# Designing a minibinder for YwzG

The target is the putative DNA-binding protein YwzG from Euryarchaeota, possibly a single domain of it.

Target sequence: MSSIFERFEKEMRRGAIQVALMCLLEEEHYGYEITKSLKNSGLKVEEGTLYPLLRRLEKDELLSSRWDTGDSRPRKYYAVTEYGKGVRENWLEFFKSINGSVEEFETNLKNGKGD

Starting binder sequence: GPPLSPEEEAAFEELMDRFKRYDELSEAEREELVARLRALVNDPTLSDGRVRSDAYQVLDGILERRRQ

All structures and effects on binding described here come from computer modelling, not from measurement.

Mutant 1. K20->R/V58->A gives a predicted loss of binding. In the parent, here the starting design, K20 on helix 1 rests against target T69 and hydrogen-bonds to the backbone of target G70 and S72. V58 on helix 3 just grazes target W67 and P74. The mutant cannot be placed reliably on the target, so its contacts offer no explanation.

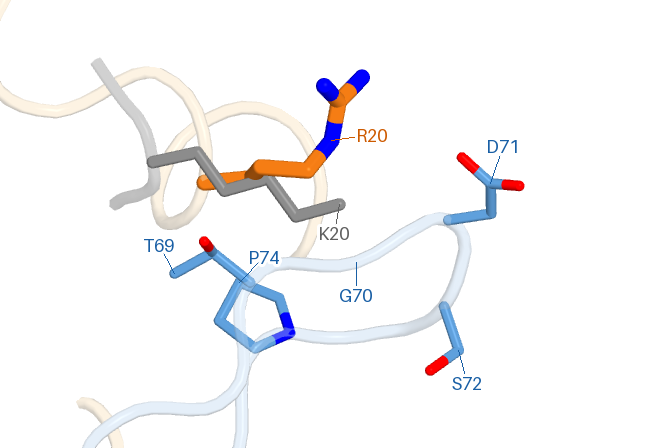
K20->R beside target T69, G70, D71, S72 and P74, with the old side chain gray, the new one orange and target residues blue. The close-ups each come from a single predicted structure, whose polar contacts are dashed; some don't hold up in repeat predictions, and the text doesn't count them.

Mutant 2. F19->T/Y56->D is predicted to diminish binding sharply. The parent's F19, on helix 1, lies against target W67 and P74, while Y56, on helix 3, covers target E47, G48 and Y51. The new binding arrangement is uncertain, but removing both rings plausibly costs buried surface, and an aspartate could repel E47.

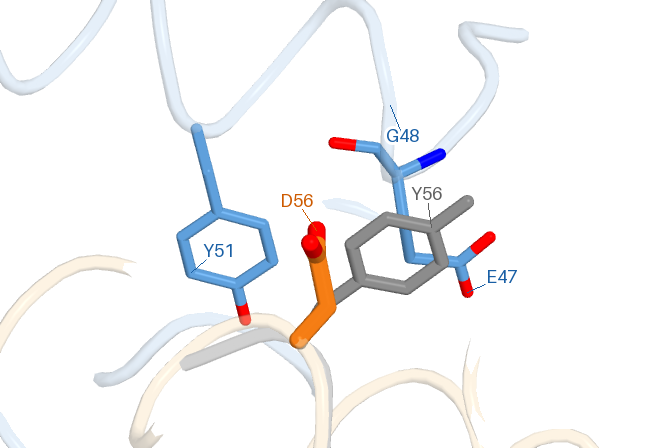
Y56->D laid onto the parent's pose, with target E47, G48 and Y51.

Mutant 3. With R50->K/Y56->R, the predicted loss is large, and no dependable complex emerges. The parent's R50, on helix 3, touches target Y32 but sits near the positive target R75, a mismatch that lysine would preserve. Arginine at 56 could in principle pair with target E47, yet it gives up the ring that meets target Y51.

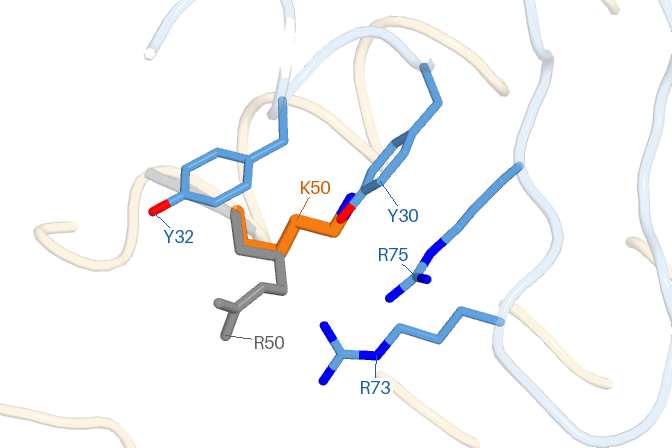
R50->K laid onto the parent's pose, with target Y30, Y32, R73 and R75.

Mutant 4. K20->Y/R67->Q brings a large predicted loss. Glutamine should relieve the repulsion between binder R67, on helix 3, and target R55. A stiff tyrosine, however, may be unable to reach the target loop backbone as the flexible K20 does. Without a trustworthy model of the complex, this remains conjecture.

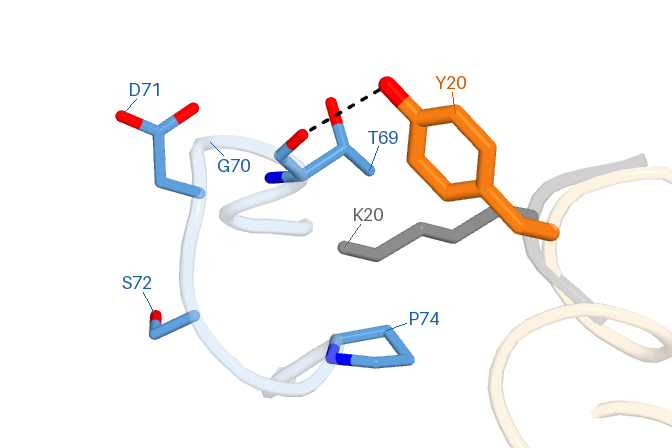
K20->Y with target T69, G70, D71, S72 and P74.

Mutant 5. F19->Y/Y56->R is predicted to diminish binding greatly, and its placement is again unresolved. Position 19 keeps its ring but adds a hydroxyl near the largely nonpolar target W67 and P74. Every mutant lacking Y56 has fared badly, which suggests that this tyrosine matters, although it is never changed alone.

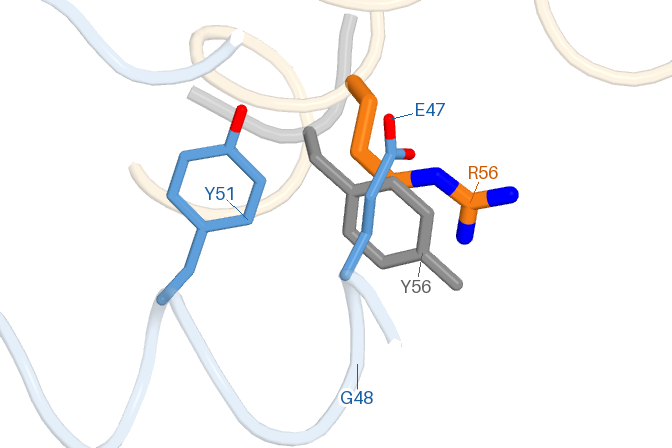
Y56->R with target E47, G48 and Y51.

Mutant 6. For E13->Y/V58->M, the result is a predicted loss. On helix 1, E13 forms a salt bridge with target R73, whereas Y13 leans on target S72. M58 makes firmer contact with target P74 than valine does. Binder F12 also loses touch with R73, while binder R50 moves against it. Less favorable surroundings for that arginine may outweigh the added packing.

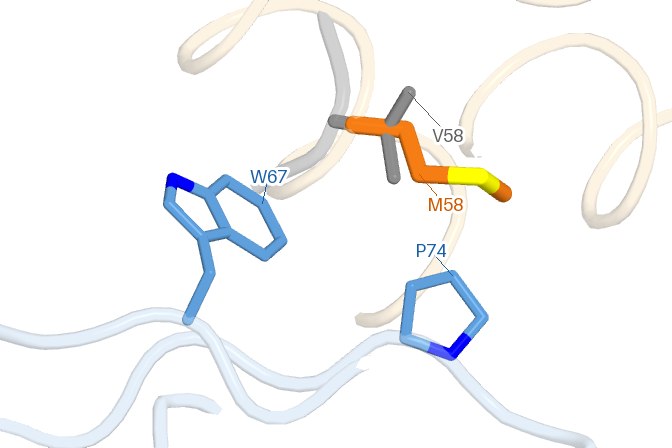
V58->M with target W67 and P74.

Mutant 7. A large predicted loss follows E9->R/Q57->H, with no convincing bound structure. The parent's E9, on helix 1, pairs with target R73, so reversing its charge invites repulsion. Q57, on helix 3, nestles among target Y51, W67, R75 and K76 and hydrogen-bonds to the K76 backbone, a fit that a rigid histidine may not reproduce.

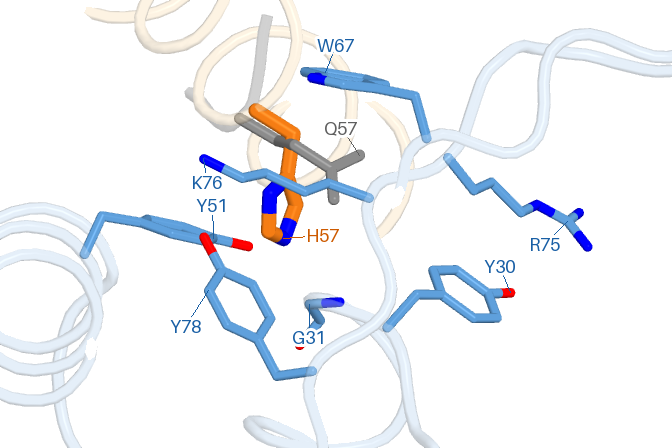
Q57->H with target Y30, G31, Y51, W67, R75, K76 and Y78.

Mutant 8. R50->E/G61->D is predicted to boost binding. E50 keeps the contact with target Y32, adds a hydrogen bond to target Y30 and turns repulsion from target R75 into a salt bridge. On the same helix, G61 hardly reaches target W67, but D61 lies against it and pairs with target K76. Binder D54 also picks up R75, while binder Q57 lets go of W67 and R75. Both new acids appear to suit this basic patch, and the mutant becomes the parent.

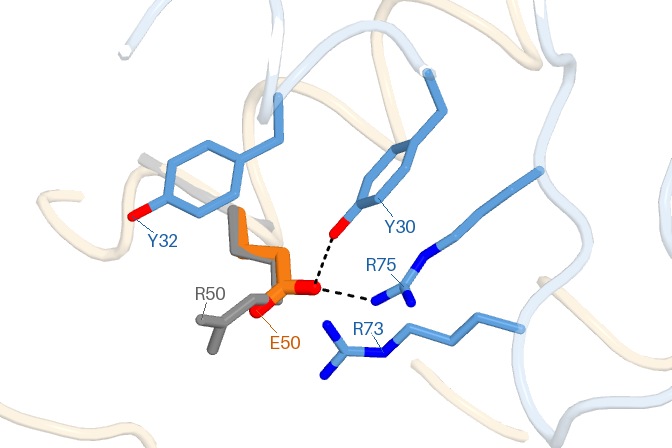
R50->E with target Y30, Y32, R73 and R75.

Mutant 9. R52->E/S53->A, both on helix 3, yields a predicted loss. R52 touches target E47, so E52 puts negative charges side by side. A53 retains the contact with target Y32 and the backbone hydrogen bond to target Y51, but loses the serine's side-chain hydrogen bond to Y51. Either effect could be responsible.

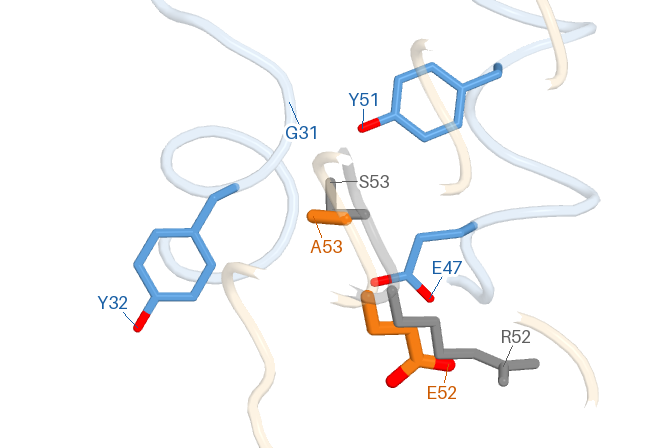
S53->A and R52->E with target G31, Y32, E47 and Y51.

Mutant 10. F12->R/R52->E is predicted to diminish binding severely. On helix 1, F12 lays a neutral ring against target R73, and R12 keeps that contact but brings a like charge. Binder E13 and D54 lose their salt bridges to R73, and E52 again faces target E47. Repulsion at both sites probably outweighs a new salt bridge from binder D48 to target K44.

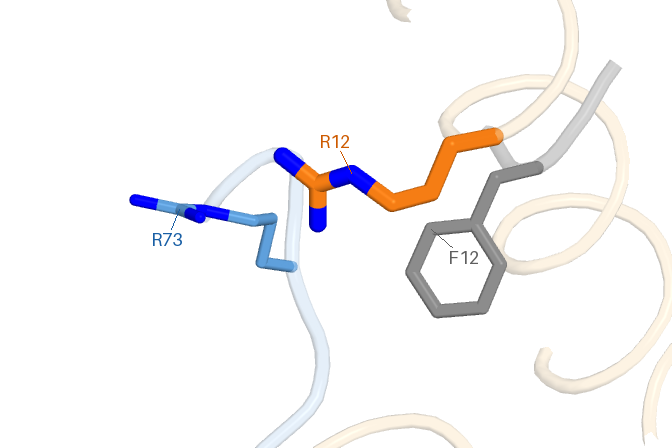
F12->R with target R73.

Mutant 11. The pair E50->D/E64->A produces a predicted loss. D50 keeps the glutamate's contacts with target Y30, Y32 and R75 and adds a salt bridge to target R73. Farther along helix 3, A64 still touches target R55 but cannot form the salt bridge that E64 does. That missing charge is the likelier cause, though the changes are not tested separately.

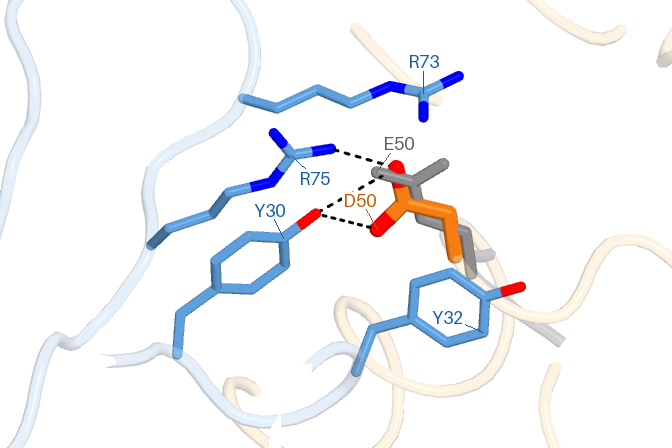
E50->D with target Y30, Y32, R73 and R75.

Mutant 12. F12->Y/G49->E delivers a predicted gain and becomes the parent. Y12 lies against target R73 as phenylalanine does. E49, at the start of helix 3, only brushes target Y32 and E47, like the glycine, and now also target K39. Binder K20 engages target T69 instead of the S72 backbone, binder E13 trades its R73 salt bridge for contact with S72, and binder R52 leaves E47. These shifts do not clearly explain the gain.

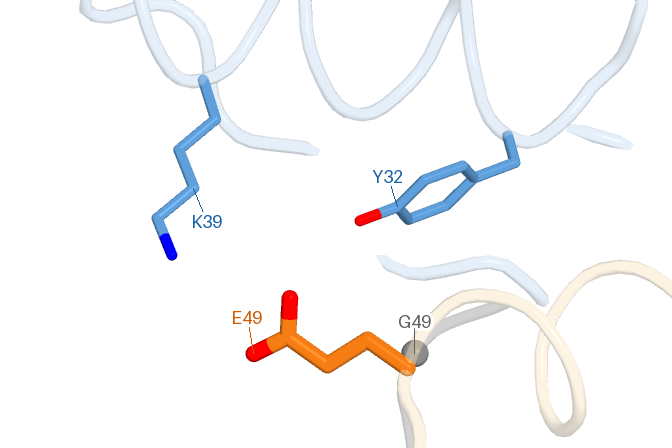
G49->E with target Y32 and K39.

Mutant 13. E49->A/S53->V is predicted to diminish binding. A49 gives up faint contacts with target K39 and E47. V53 touches more of the target, including G31 and T35, but loses both the side-chain and backbone hydrogen bonds to target Y51. Together with mutant 9, this suggests that the serine's hydrogen bonding is worth more than extra nonpolar contact.

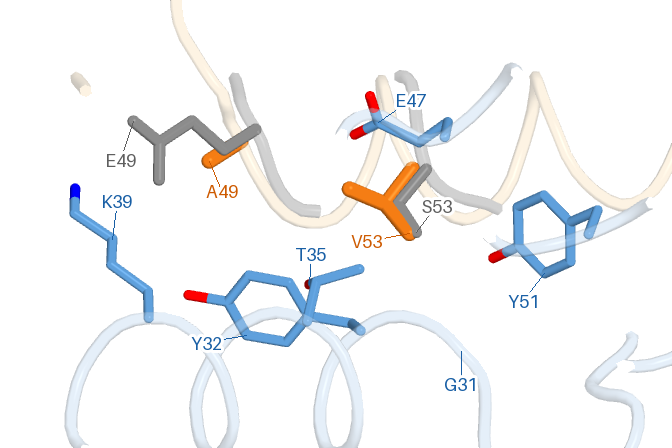
S53->V and E49->A with target G31, Y32, T35, K39, E47 and Y51.

Mutant 14. Y12->P/K20->R results in a predicted loss. P12 makes no lasting target contact, and proline can distort a helix. R20 still touches target P74 but swaps backbone hydrogen bonds with target T69 and D71 for one with S72. Target R73 loses binder Y12 and E9 while gaining binder E13, M16 and D54, apparently an inadequate exchange.

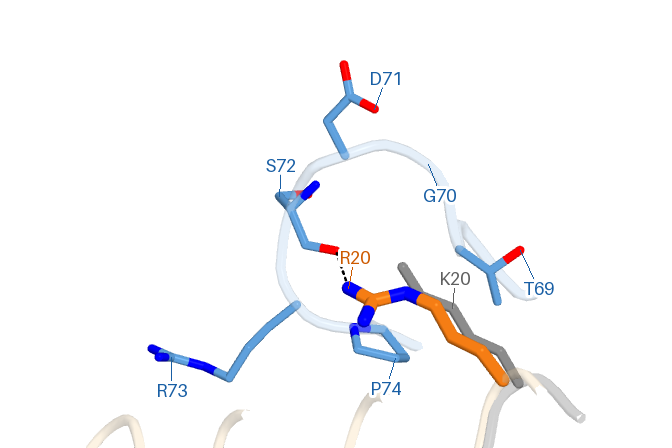
K20->R with target T69, G70, D71, S72, R73 and P74.

Mutant 15. With Q57->N/V58->I comes a predicted gain, and both changes pass into the parent. The shorter N57 stays against target Y51 but hydrogen-bonds to target Y78 instead of the K76 backbone. I58 meets target W67, as valine does in the parent, with slightly more nonpolar bulk. Binder E49 also settles against target Y32, although hydrogen bonds from binder K20 to T69 and D61 to W67 disappear. A snugger fit is plausible, but neither change can be credited alone.

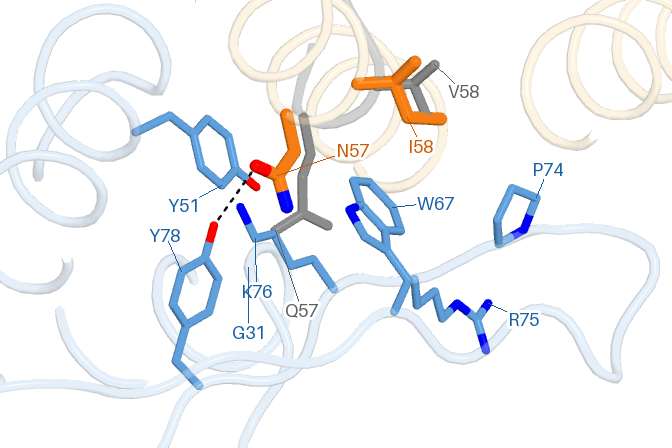
Q57->N and V58->I with target G31, Y51, W67, P74, R75, K76 and Y78.

Mutant 16. E13->Q/D54->F is predicted to diminish binding heavily. Q13 leaves target S72 and scarcely reaches target G70. On helix 3, F54 abandons the aspartate's salt bridge with target R75 and lies against target W67 and P74. Binder F19 loses P74, E9 loses R73 and K20 loses D71. Despite some new packing, the bulky ring seems to disturb how helix 1 meets the target loop.

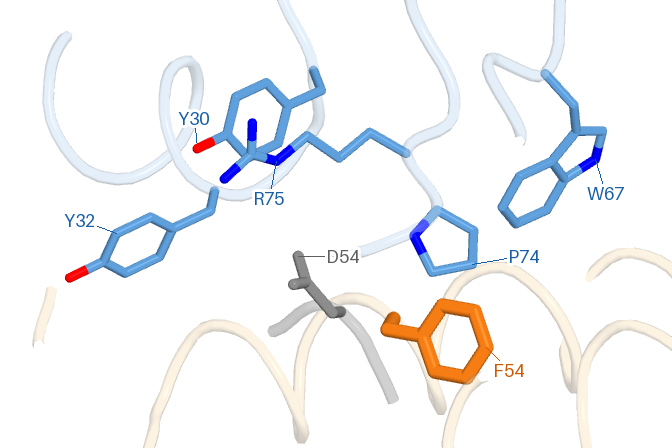
D54->F with target Y30, Y32, W67, P74 and R75.

Mutant 17. N57->E/E64->K gives a predicted loss. E57 preserves the contact with target Y51 and the hydrogen bond to target Y78, although binder D60 slips off Y51. K64 still touches target R55 but forfeits the salt bridges to R55 and K59. As in mutant 11, losing the acid at 64 is the more evident liability.

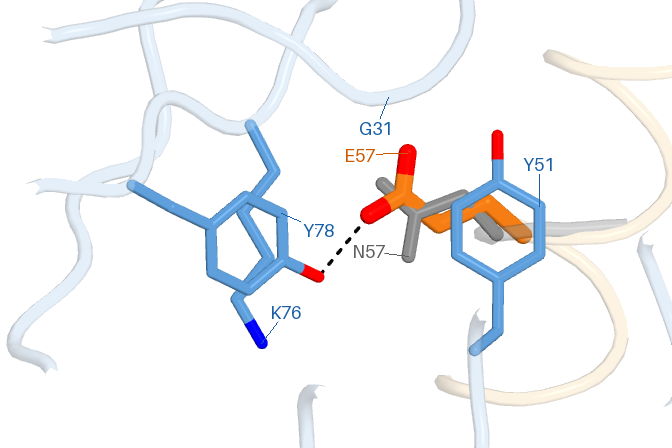
N57->E with target G31, Y51, K76 and Y78.

The best design overall is mutant 15, which carries F12->Y/G49->E/R50->E/Q57->N/V58->I/G61->D. It shows a large predicted gain over the starting design, and its interface is modelled with confidence.

Final binder sequence: GPPLSPEEEAAYEELMDRFKRYDELSEAEREELVARLRALVNDPTLSDEEVRSDAYNILDDILERRRQ

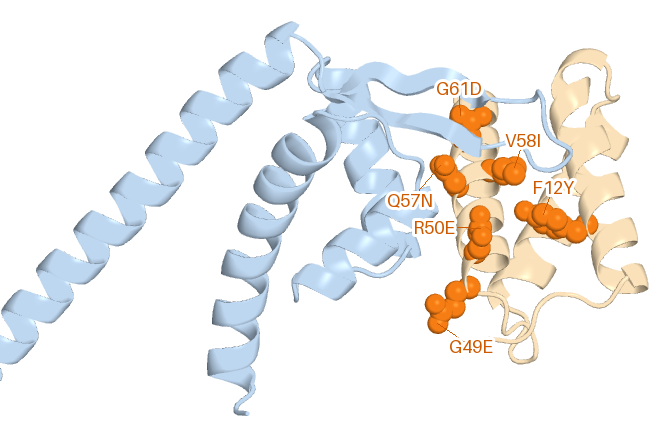
The final complex, with the target pale blue, the binder pale orange and side chains that differ from the start as orange spheres.

Because the changes come in pairs, what this target wants at any one position is an inference. The predictions favor an acidic face on binder helix 3, with E50 and D54 meeting target R75, D61 meeting K76, and D60 and E64 meeting R55, the latter also reaching K59. Around target Y51, they favor a small hydrogen-bonding serine at binder position 53, an aromatic ring at 56 and a short amide at 57 that reaches target Y78. A branched nonpolar side chain at 58 suits target W67.

On helix 1, the predictions favor an acid at 9 and an aromatic ring at 12 beside target R73, nonpolar M16 and F19 over the target's W67 and P74 patch, and lysine at 20 for the loop backbone. They weigh against positive charge facing target R73, R75 or R55, an acid at binder position 52 beside target E47, proline at 12, bulk at 54, and giving up the S53 hydroxyl or the Y56 ring.